# Fitting a minibinder to 5-demethoxyubiquinone hydroxylase

The target, mitochondrial 5-demethoxyubiquinone hydroxylase: MTEGINKPVIDRIIRVDHAGEYGANRIYAGQMAVLGRSAVGPVIQQMWNQEKNHLKKFNELMVAYRVRPTVLLPFWNVAGFVLGAGSALLGKKGAMACTVAVEESISEHYNNQIRTLIEEDPEKYKELLQVIKQFRDEEQEHHDIGLEHDAEAVSRILGWGSWRSRK

The starting binder, 88 residues long: DDMEILKLMIKIAVKALKYINKIIKEDDDDDDDDDDEVEDKKSIYKMFKSILIKFIEKMIKITANDPDGDEDDLFMLKLFLKQAKSIQ

This is the structural model for those sequences.
Amino acid sequence: MTEGINKPVIDRIIRVDHAGEYGANRIYAGQMAVLGRSAVGPVIQQMWNQEKNHLKKFNELMVAYRVRPTVLLPFWNVAGFVLGAGSALLGKKGAMACTVAVEESISEHYNNQIRTLIEEDPEKYKELLQVIKQFRDEEQEHHDIGLEHDAEAVSRILGWGSWRSRK
Amino acid sequence: DDMEILKLMIKIAVKALKYINKIIKEDDDDDDDDDDEVEDKKSIYKMFKSILIKFIEKMIKITANDPDGDEDDLFMLKLFLKQAKSIQ
């Protein structure tokens, strides 16, 4: 006998996560504007493509749950682009340092959300938990790419998270 | 909700500045004698740091002057400000 879904909690999570992914998208766009033609451009583009999928998913969730986006998006539009471009003006190392910072911050944010939702009621938030766990794992892959430009690092992360859902 | 988004944005920016500072320090230790290139990188870093600090200070002022403002949010903003100012 589960109680109904807590709509204000879901609204907050979707709105905040959408804004976070929107900001990450703008950061990558800024980096591509500076380094897109460089040797690291394909790596940045690959990470950006995955972040576009994250943003697309949260856009879909906003429609499904009728959640309004934050009024801060125009600010993020500019601030994210400037941060991304500025980091890339420092070269490959600057862009990757910014990417690592973005990945760590968003992954930690998602981990906090996962912990909170599991403590409250994991069956009540099952769909949202599945999305957040998947995106957290993908952010951790970007973290490893940002530290080391190596496909082997990505494969070492692939075993995470599945055993938490085995109840 | 807007405050949680702002806190996430500030967290990202602070961490990015910390890691960028590491990169600049590593380049400064390099045998490269191009002082203009090192100085340009330091100038970019200082500009970002100054902008972030001013933004956090503005958010602290807005939050402190808001009668509905949450004291926990004010505490976190002040912590982010301290972190940003402490980056060497």
């Amino acid at each position: 006998m589960t109680e109904g879904i807590n709509k204000p909690v879901i609204d907050r999570i979707i709105r905040v996560d959408h804004a976070g992914e929107y900001g990450a998208n703008r950061i990558y766009a800024g980096q591509m504007a500076v380094l897109g033609r460089s040797a690291v451009g394909p790596v940045i583009q690959q990470m950006w493509n995955q972040e576009k999928n994250h943003l697309k998913k949260f856009n879909e969730l906003m429609v499904a749950y009728r959640v309004r986006p934050t009024v801060l998006l125009p600010f993020w539009n500019v601030a994210g682009f400037v941060l991304g471009a500025g980091s890339a003006l420092l070269g490959k190392k600057g862009a990757m340092a910014c990417t690592v910072a973005v990945e760590e911050s968003i992954s930690e944010h998602y981990n906090n959300q996962i912990r909170t939702l599991i403590e409250e009621d994991p069956e009540k938030y099952k769909e949202l938990l599945q999305v957040i766990k998947q995106f957290r794992d993908e952010e951790q892959e970007h973290h490893d790419i940002g530290l080391e430009h190596d496909a082997e690092a990505v494969s070492r992360i692939l075993g995470w998270g599945s055993w938490r859902s085995r109840k | 909700d807007d405050m949680e988004i702002l806190k996430l944005m500030i967290k990202i920016a602070v961490k990015a500045l910390k890691y960028i500072n590491k990169i600049i320090k590593e380049d400064d230790d390099d045998d490269d004698d191009d002082d203009d290139e090192v100085e340009d990188k330091k100038s970019i870093y200082k500009m970002f740091k100054s902008i972030l600090i001013k933004f956090i200070e503005k958010m602290i002022k807005i939050t402190a002057n808001d009668p509905d403002g949450d004291e926990d949010d004010l505490f976190m903003l002040k912590l982010f400000l301290k972190q940003a100012k402490s980056i060497q």

The site was largely helical. On the target, a hydrophobic stretch including Leu72, Phe75, Trp76 and Leu90 was accompanied by positive Arg12 and Arg15 and negative Glu104 and Glu108. The binder laid its first helix along this surface, with support from its second.

All structures and outcomes here were computed, and none was tested experimentally. Each design was built on and compared with the template, the best sequence up to that point. Replacements always refer to the binder.

## The acidic patch at target Glu104 and Glu108

The first design was Glu4Gln/Lys15Tyr. Glu4 had only grazed target Arg12 and Val16, while Lys15 lay against target Ala101 and formed salt bridges with Glu104 and Glu108. Per the model, the pair probably impaired recognition of the target, and it was dropped. No reliable binding pose emerged, perhaps because tyrosine could not supply the charge for those bridges.

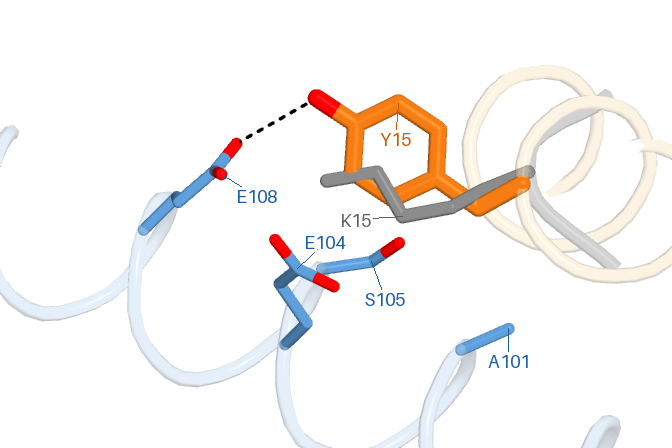
Lys15Tyr near target Ala101, Glu104, Ser105 and Glu108, with the old side chain gray, the new one orange and target residues blue. Here and below, any dashes link polar atoms that lie close in one sampled model; some don't hold up in repeat predictions, and the text doesn't count them.

Met9Ile/Lys15Met changed the same lysine along with Met9, which rested on target Phe75 and Trp76. In the prediction, this likely disfavored complex formation by a wide margin, so the template stood. The binder could not be placed with confidence. Methionine has roughly lysine's reach without its charge, although branched isoleucine at position 9 may also have fitted poorly.

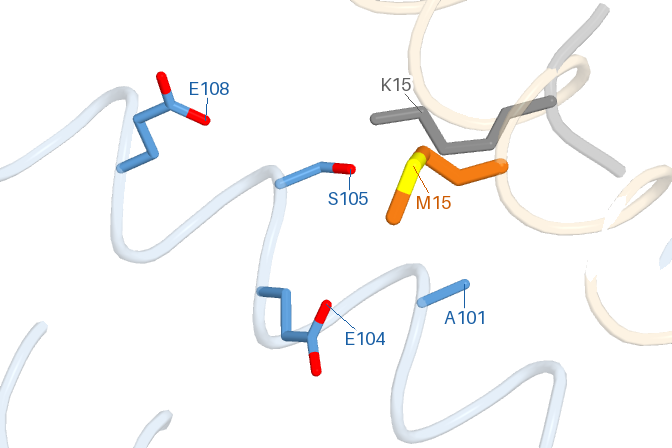
Lys15Met beside target Ala101, Glu104, Ser105 and Glu108.

Lys11Asn/Lys15Arg altered Lys15 and also Lys11, which touched target Ser105 and paired with Glu108. With these replacements, predicted affinity climbed, and the design became the template. Asn11 hydrogen-bonded to target Glu108, while the binder's Arg15 kept both salt bridges and added a hydrogen bond to Ser105. Arginine's broad, charged tip plausibly suited this cluster of acceptors, though neither replacement was tried alone.

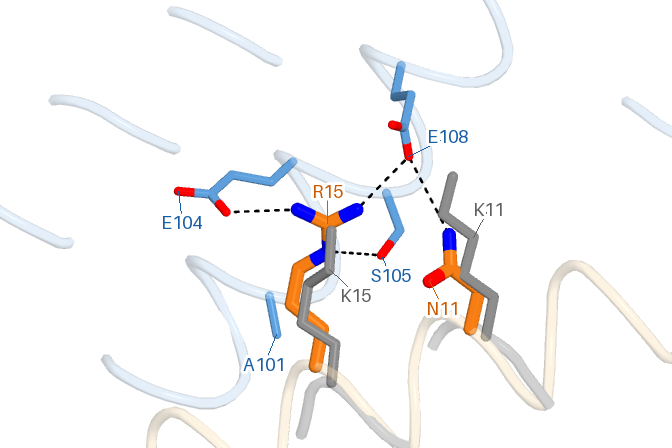
Lys15Arg and Lys11Asn with target Ala101, Glu104, Ser105 and Glu108.

## Around target Arg12, Leu72 and Trp76

In the new template, Glu4 formed a salt bridge with target Arg12 and touched Val16, while Ile44 leaned on target Leu90. The next design, Glu4Tyr/Ile44Val, probably weakened recognition according to the model and was set aside. Val44 still reached Leu90, but Tyr4 merely lay against Arg12, and binder Asp2 lost contact with target Leu72. The missing salt bridge was one possible cause.

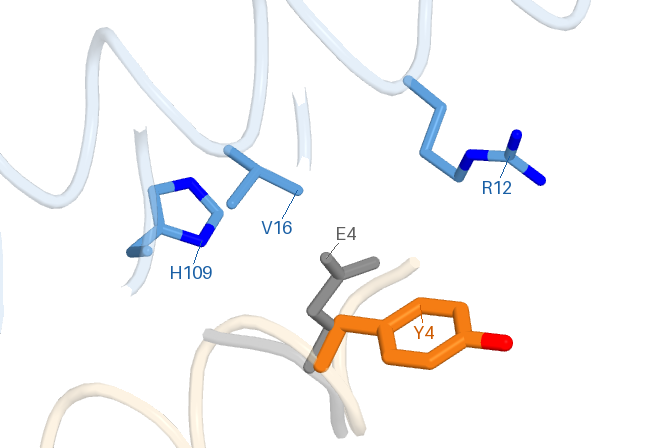
Glu4Tyr near target Arg12, Val16 and His109.

Ile5Phe/Phe48Ser involved both helices. Ile5 nestled among target Arg15, Val16, Ala19, Thr70 and Leu72, and Phe48 covered target Val82 and Gly86. The pair was predicted to disfavor complex formation strongly and was discarded, having produced no dependable pose. A rigid ring may have crowded the niche at position 5, or serine may have left a hydrophobic surface bare.

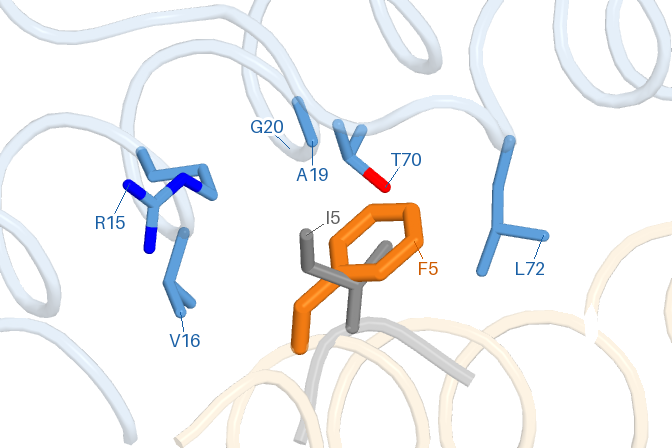
Ile5Phe among target Arg15, Val16, Ala19, Thr70 and Leu72.

Leu8Gln/Met9Gln put amides where Leu8 had met target His109 and Met9 had met Phe75 and Trp76. Computed affinity fell sharply, and the template stayed. The model found no convincing arrangement, possibly because burying polar groups against these rings cost hydrogen bonds to water without repaying them.

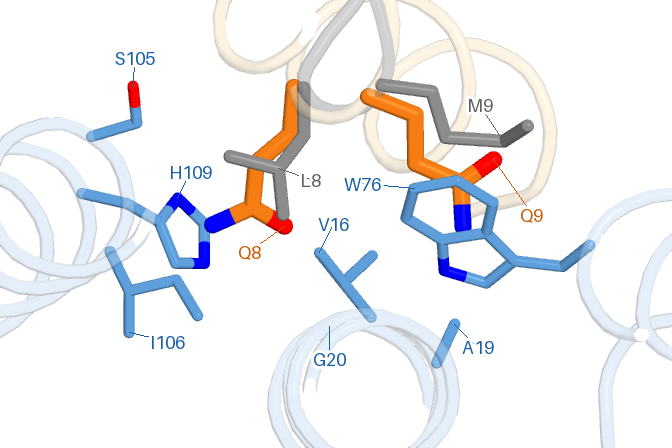
Leu8Gln/Met9Gln laid onto the template's pose, near target Trp76, Ser105, Ile106 and His109.

Glu4Asp/Leu8Asn shortened the partner of target Arg12 and made the residue facing His109 polar. Per the model, it probably damaged recognition severely, and it was not kept. The pose was again uncertain. Aspartate preserved the charge but not the reach, and both new residues tend to support helices less well than the old ones.

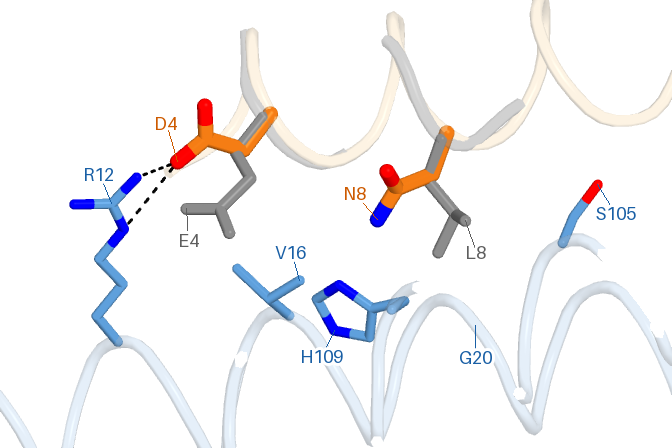
Leu8Asn and Glu4Asp near target Arg12, Val16, Ser105 and His109.

Met9Thr/Ile12Tyr replaced the methionine on target Phe75 and Trp76 and an isoleucine touching Trp76, Val102 and Ser105. This was expected to disfavor complex formation heavily, leaving the template in place. No trustworthy pose resulted. Tyrosine may have been too bulky, and the setbacks with isoleucine, glutamine and threonine at position 9 suggested a need for a long, nonpolar chain, though each came with another replacement.

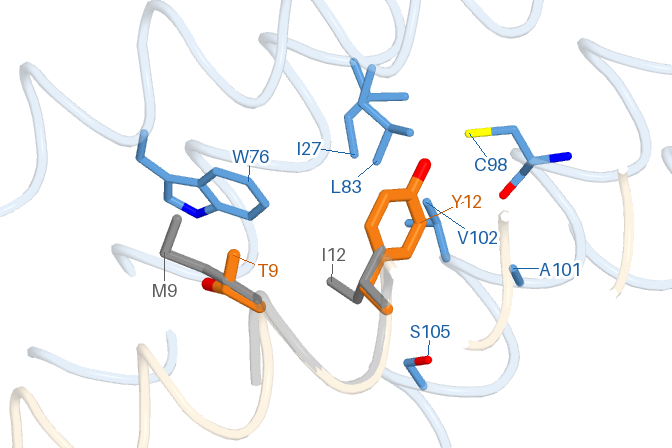
Ile12Tyr and Met9Thr overlaid on the template's pose, near target Trp76, Leu83, Val102 and Ser105.

## The flanks at target Leu72, Leu90 and Lys93

Leu6Ile/Ile23Val made conservative changes to Leu6, against target Leu72, and Ile23, against target Lys93. Modelled affinity rose, and this became the template. Both new side chains kept their predecessors' partners, so the contacts did not explain the gain.

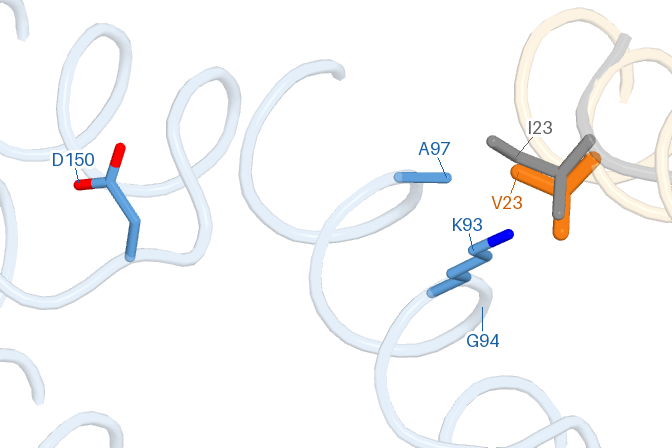
Ile23Val beside target Lys93, Gly94 and Ala97.

Next came Asn11Asp/Ile44Leu. Asn11 had been hydrogen-bonded to target Glu108, and Ile44 now touched target Leu89 and Leu90. The model suggested that recognition probably remained about the same, and the template was retained. Asp11 bonded to target Ser105 but sat near the like charge of Glu108. Leu44 additionally reached target Gly86, and binder Leu8 and Arg15 settled against Ser105. Extra packing may have offset the repulsion.

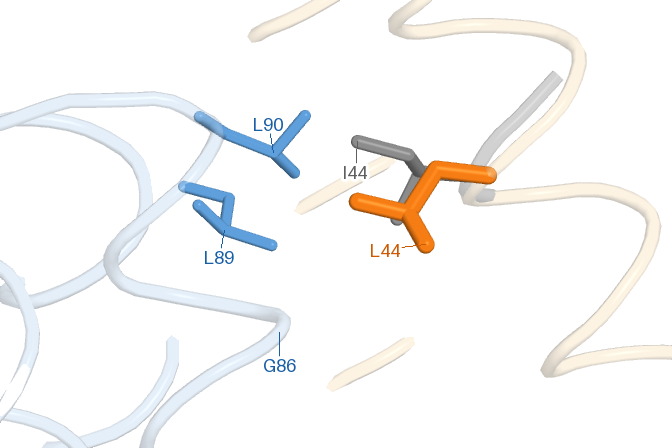
Ile44Leu with target Gly86, Leu89 and Leu90.

Ile5Glu/Phe55Ile changed the isoleucine enclosed by target Val16, Ala19, Thr70 and Leu72, and the phenylalanine on target Phe75. By prediction, it likely hindered complex formation greatly, and it was dropped without yielding a credible pose. A charge in that mostly nonpolar niche would be costly, and the lost aromatic pairing may have contributed.

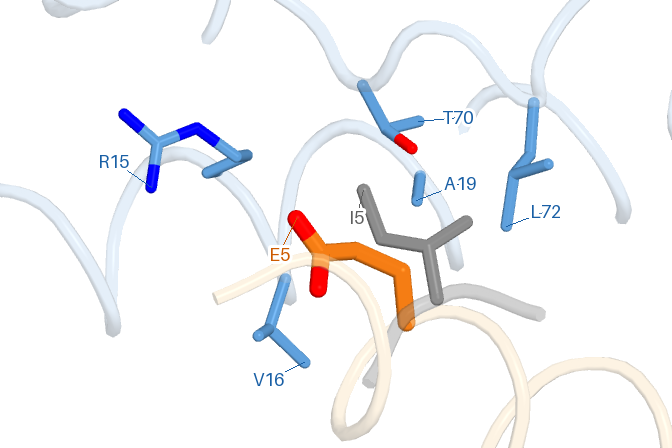
Ile5Glu among target Arg15, Val16, Ala19, Thr70 and Leu72.

Asn11Thr/Ile20Val revisited the partner of target Glu108 and trimmed Ile20, which touched target Ser87 and Leu90. Predicted affinity was essentially preserved, and the template did not change. Thr11 only brushed target Ser105, while Val20 kept Leu90 but not Ser87. Apparently neither lost contact was essential.

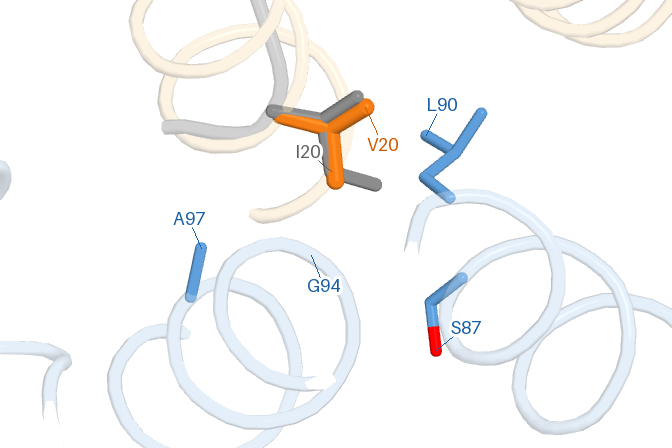
Ile20Val near target Ser87, Leu90, Gly94 and Ala97.

## The rim of the site and the outlying helix

Asp1Ser/Lys22Leu replaced the terminal aspartate lying against target Arg12 and a lysine with no consistent target contact. Per the model, it probably enhanced recognition, and it became the template. Ser1 only skimmed target Arg12 and Val16, but Leu22 met target Ile157. Binder Tyr19 also gained target Leu158, and Asp2 formed a salt bridge with target Arg15. The wider hydrophobic contact was a plausible reason, though the two replacements were not separated.

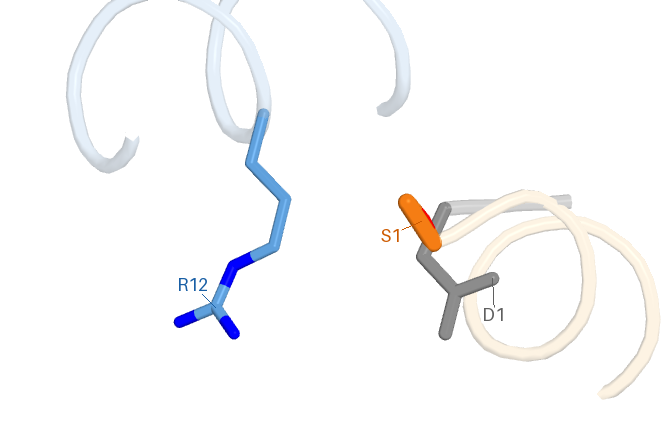
Asp1Ser next to target Arg12.

Glu71Pro/Lys85Glu changed third-helix residues that had no lasting contact with the target. In the calculation, it likely left complex formation unaffected, and it was not adopted. Both positions stayed clear of the target, which probably explained the indifference, although binder Asp2 picked up packing against target Thr70.

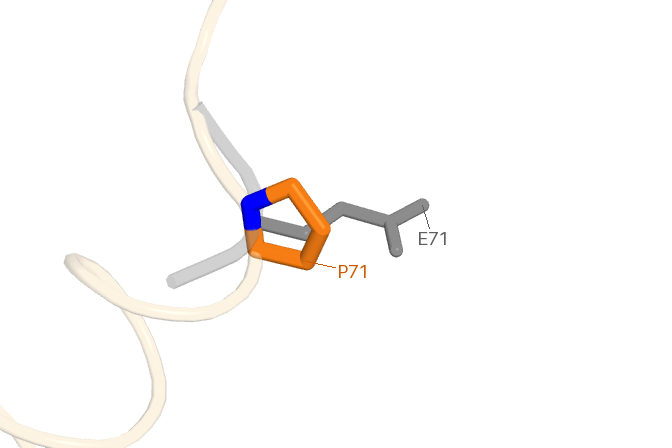
Glu71Pro, with no target residue close enough to draw.

## The surface around target Ala97 and Cys98

In Tyr19Glu/Ile24Tyr, the outgoing Tyr19 had spread over target Ala97, Val100, Ala101, Glu104 and Leu158 and hydrogen-bonded to Glu104, while Ile24 had just grazed target Leu90. Expected affinity slipped, so the template stayed. Glu19 packed only against Ala97 and Ala101, and Tyr24 found no steady partner. The binder's Arg15 lost its bond to target Ser105, and Leu22 lost Ile157. Trading a broad ring for a negative charge beside Glu104 probably hurt.

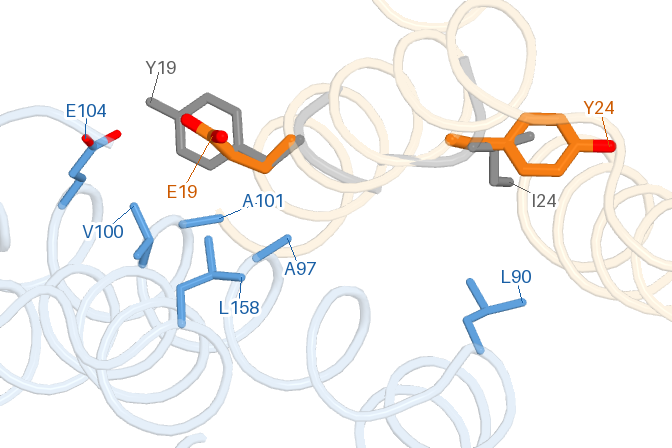
Tyr19Glu and Ile24Tyr near target Leu90, Ala97, Val100, Ala101, Glu104 and Leu158.

Leu8Met/Ile20Arg changed the residue on target His109 and the one on Ser87 and Leu90. The model indicated that it probably impaired recognition badly, and it was discarded. Met8 added target Gly20, Arg20 exchanged Ser87 for Gly94, and binder Asp27 reached target Lys93. However, binder Asp2, Ala16 and Leu22 lost their links to target Arg15, Leu83 and Ile157, respectively. A long, charged residue beside Leu90 may have shifted the helix.

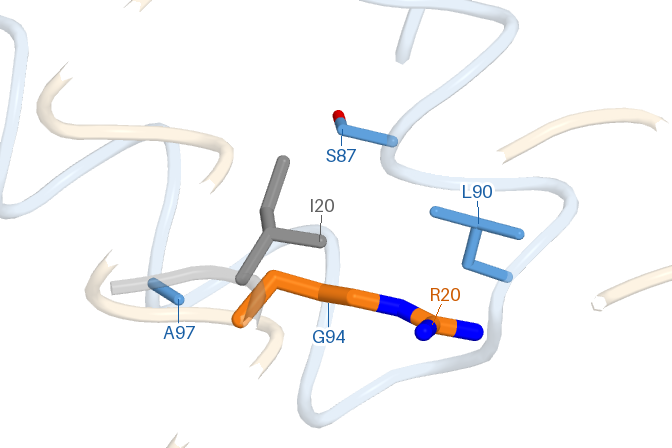
Ile20Arg near target Ser87, Leu90, Gly94 and Ala97.

Arg15Tyr/Ala16Arg replaced the binder arginine bridging target Glu104 and Glu108 and the small alanine against target Leu83 and Cys98. It was predicted to disfavor complex formation strongly and was dropped, with no pose the model could settle on. Position 15 had again lost its charge, and arginine probably had little room in alanine's place.

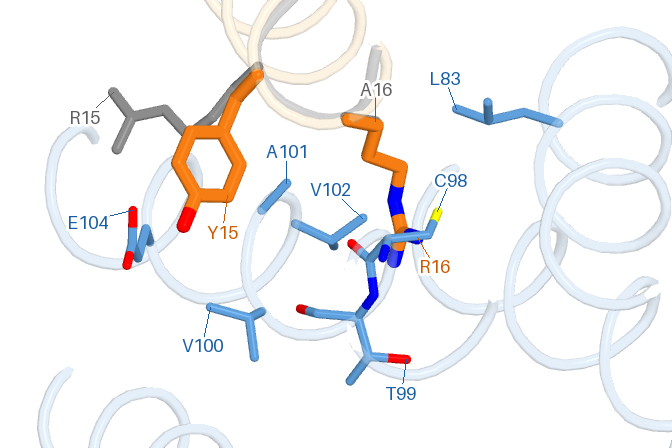
Arg15Tyr/Ala16Arg laid onto the template's pose, near target Leu83, Cys98, Ala101, Val102 and Glu104.

## What this target wants

The best design carried Lys11Asn/Lys15Arg, Leu6Ile/Ile23Val and Asp1Ser/Lys22Leu. It had a confidently modelled interface and was predicted to bind far better than the start.

Its sequence: SDMEIIKLMINIAVRALKYINLVIKEDDDDDDDDDDEVEDKKSIYKMFKSILIKFIEKMIKITANDPDGDEDDLFMLKLFLKQAKSIQ

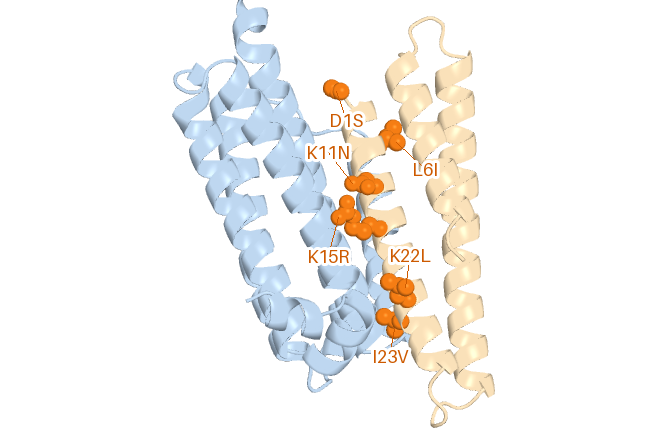
The final complex, with the target pale blue, the binder pale orange and side chains that differ from the start as orange spheres.

Because replacements came in pairs, preferences at single positions remain inferences. The predictions favor a nonpolar face on the first helix: Ile5 in the niche by target Val16 and Leu72, Leu8 on His109, Met9 on Phe75 and Trp76, a small residue at 16, and isoleucine or valine at 20 against Leu90. Tyr19 and Leu22 extend that face toward target Leu158 and Ile157, while Phe48 and Phe55 support it from the second helix.

Around this core, they favor complementary charges: a positive residue at binder position 15, arginine in the best design, for target Glu104 and Glu108, and acidic Asp2 and Glu4 for target Arg15 and Arg12. Position 11 appears to accept various small polar residues, and position 44 either isoleucine or leucine.

The predictions argue against a neutral residue at 15, polar or charged residues at 5, 8 and 9, added bulk at 5, 12 and 16, arginine at 20, and a negative charge at 19 beside target Glu104.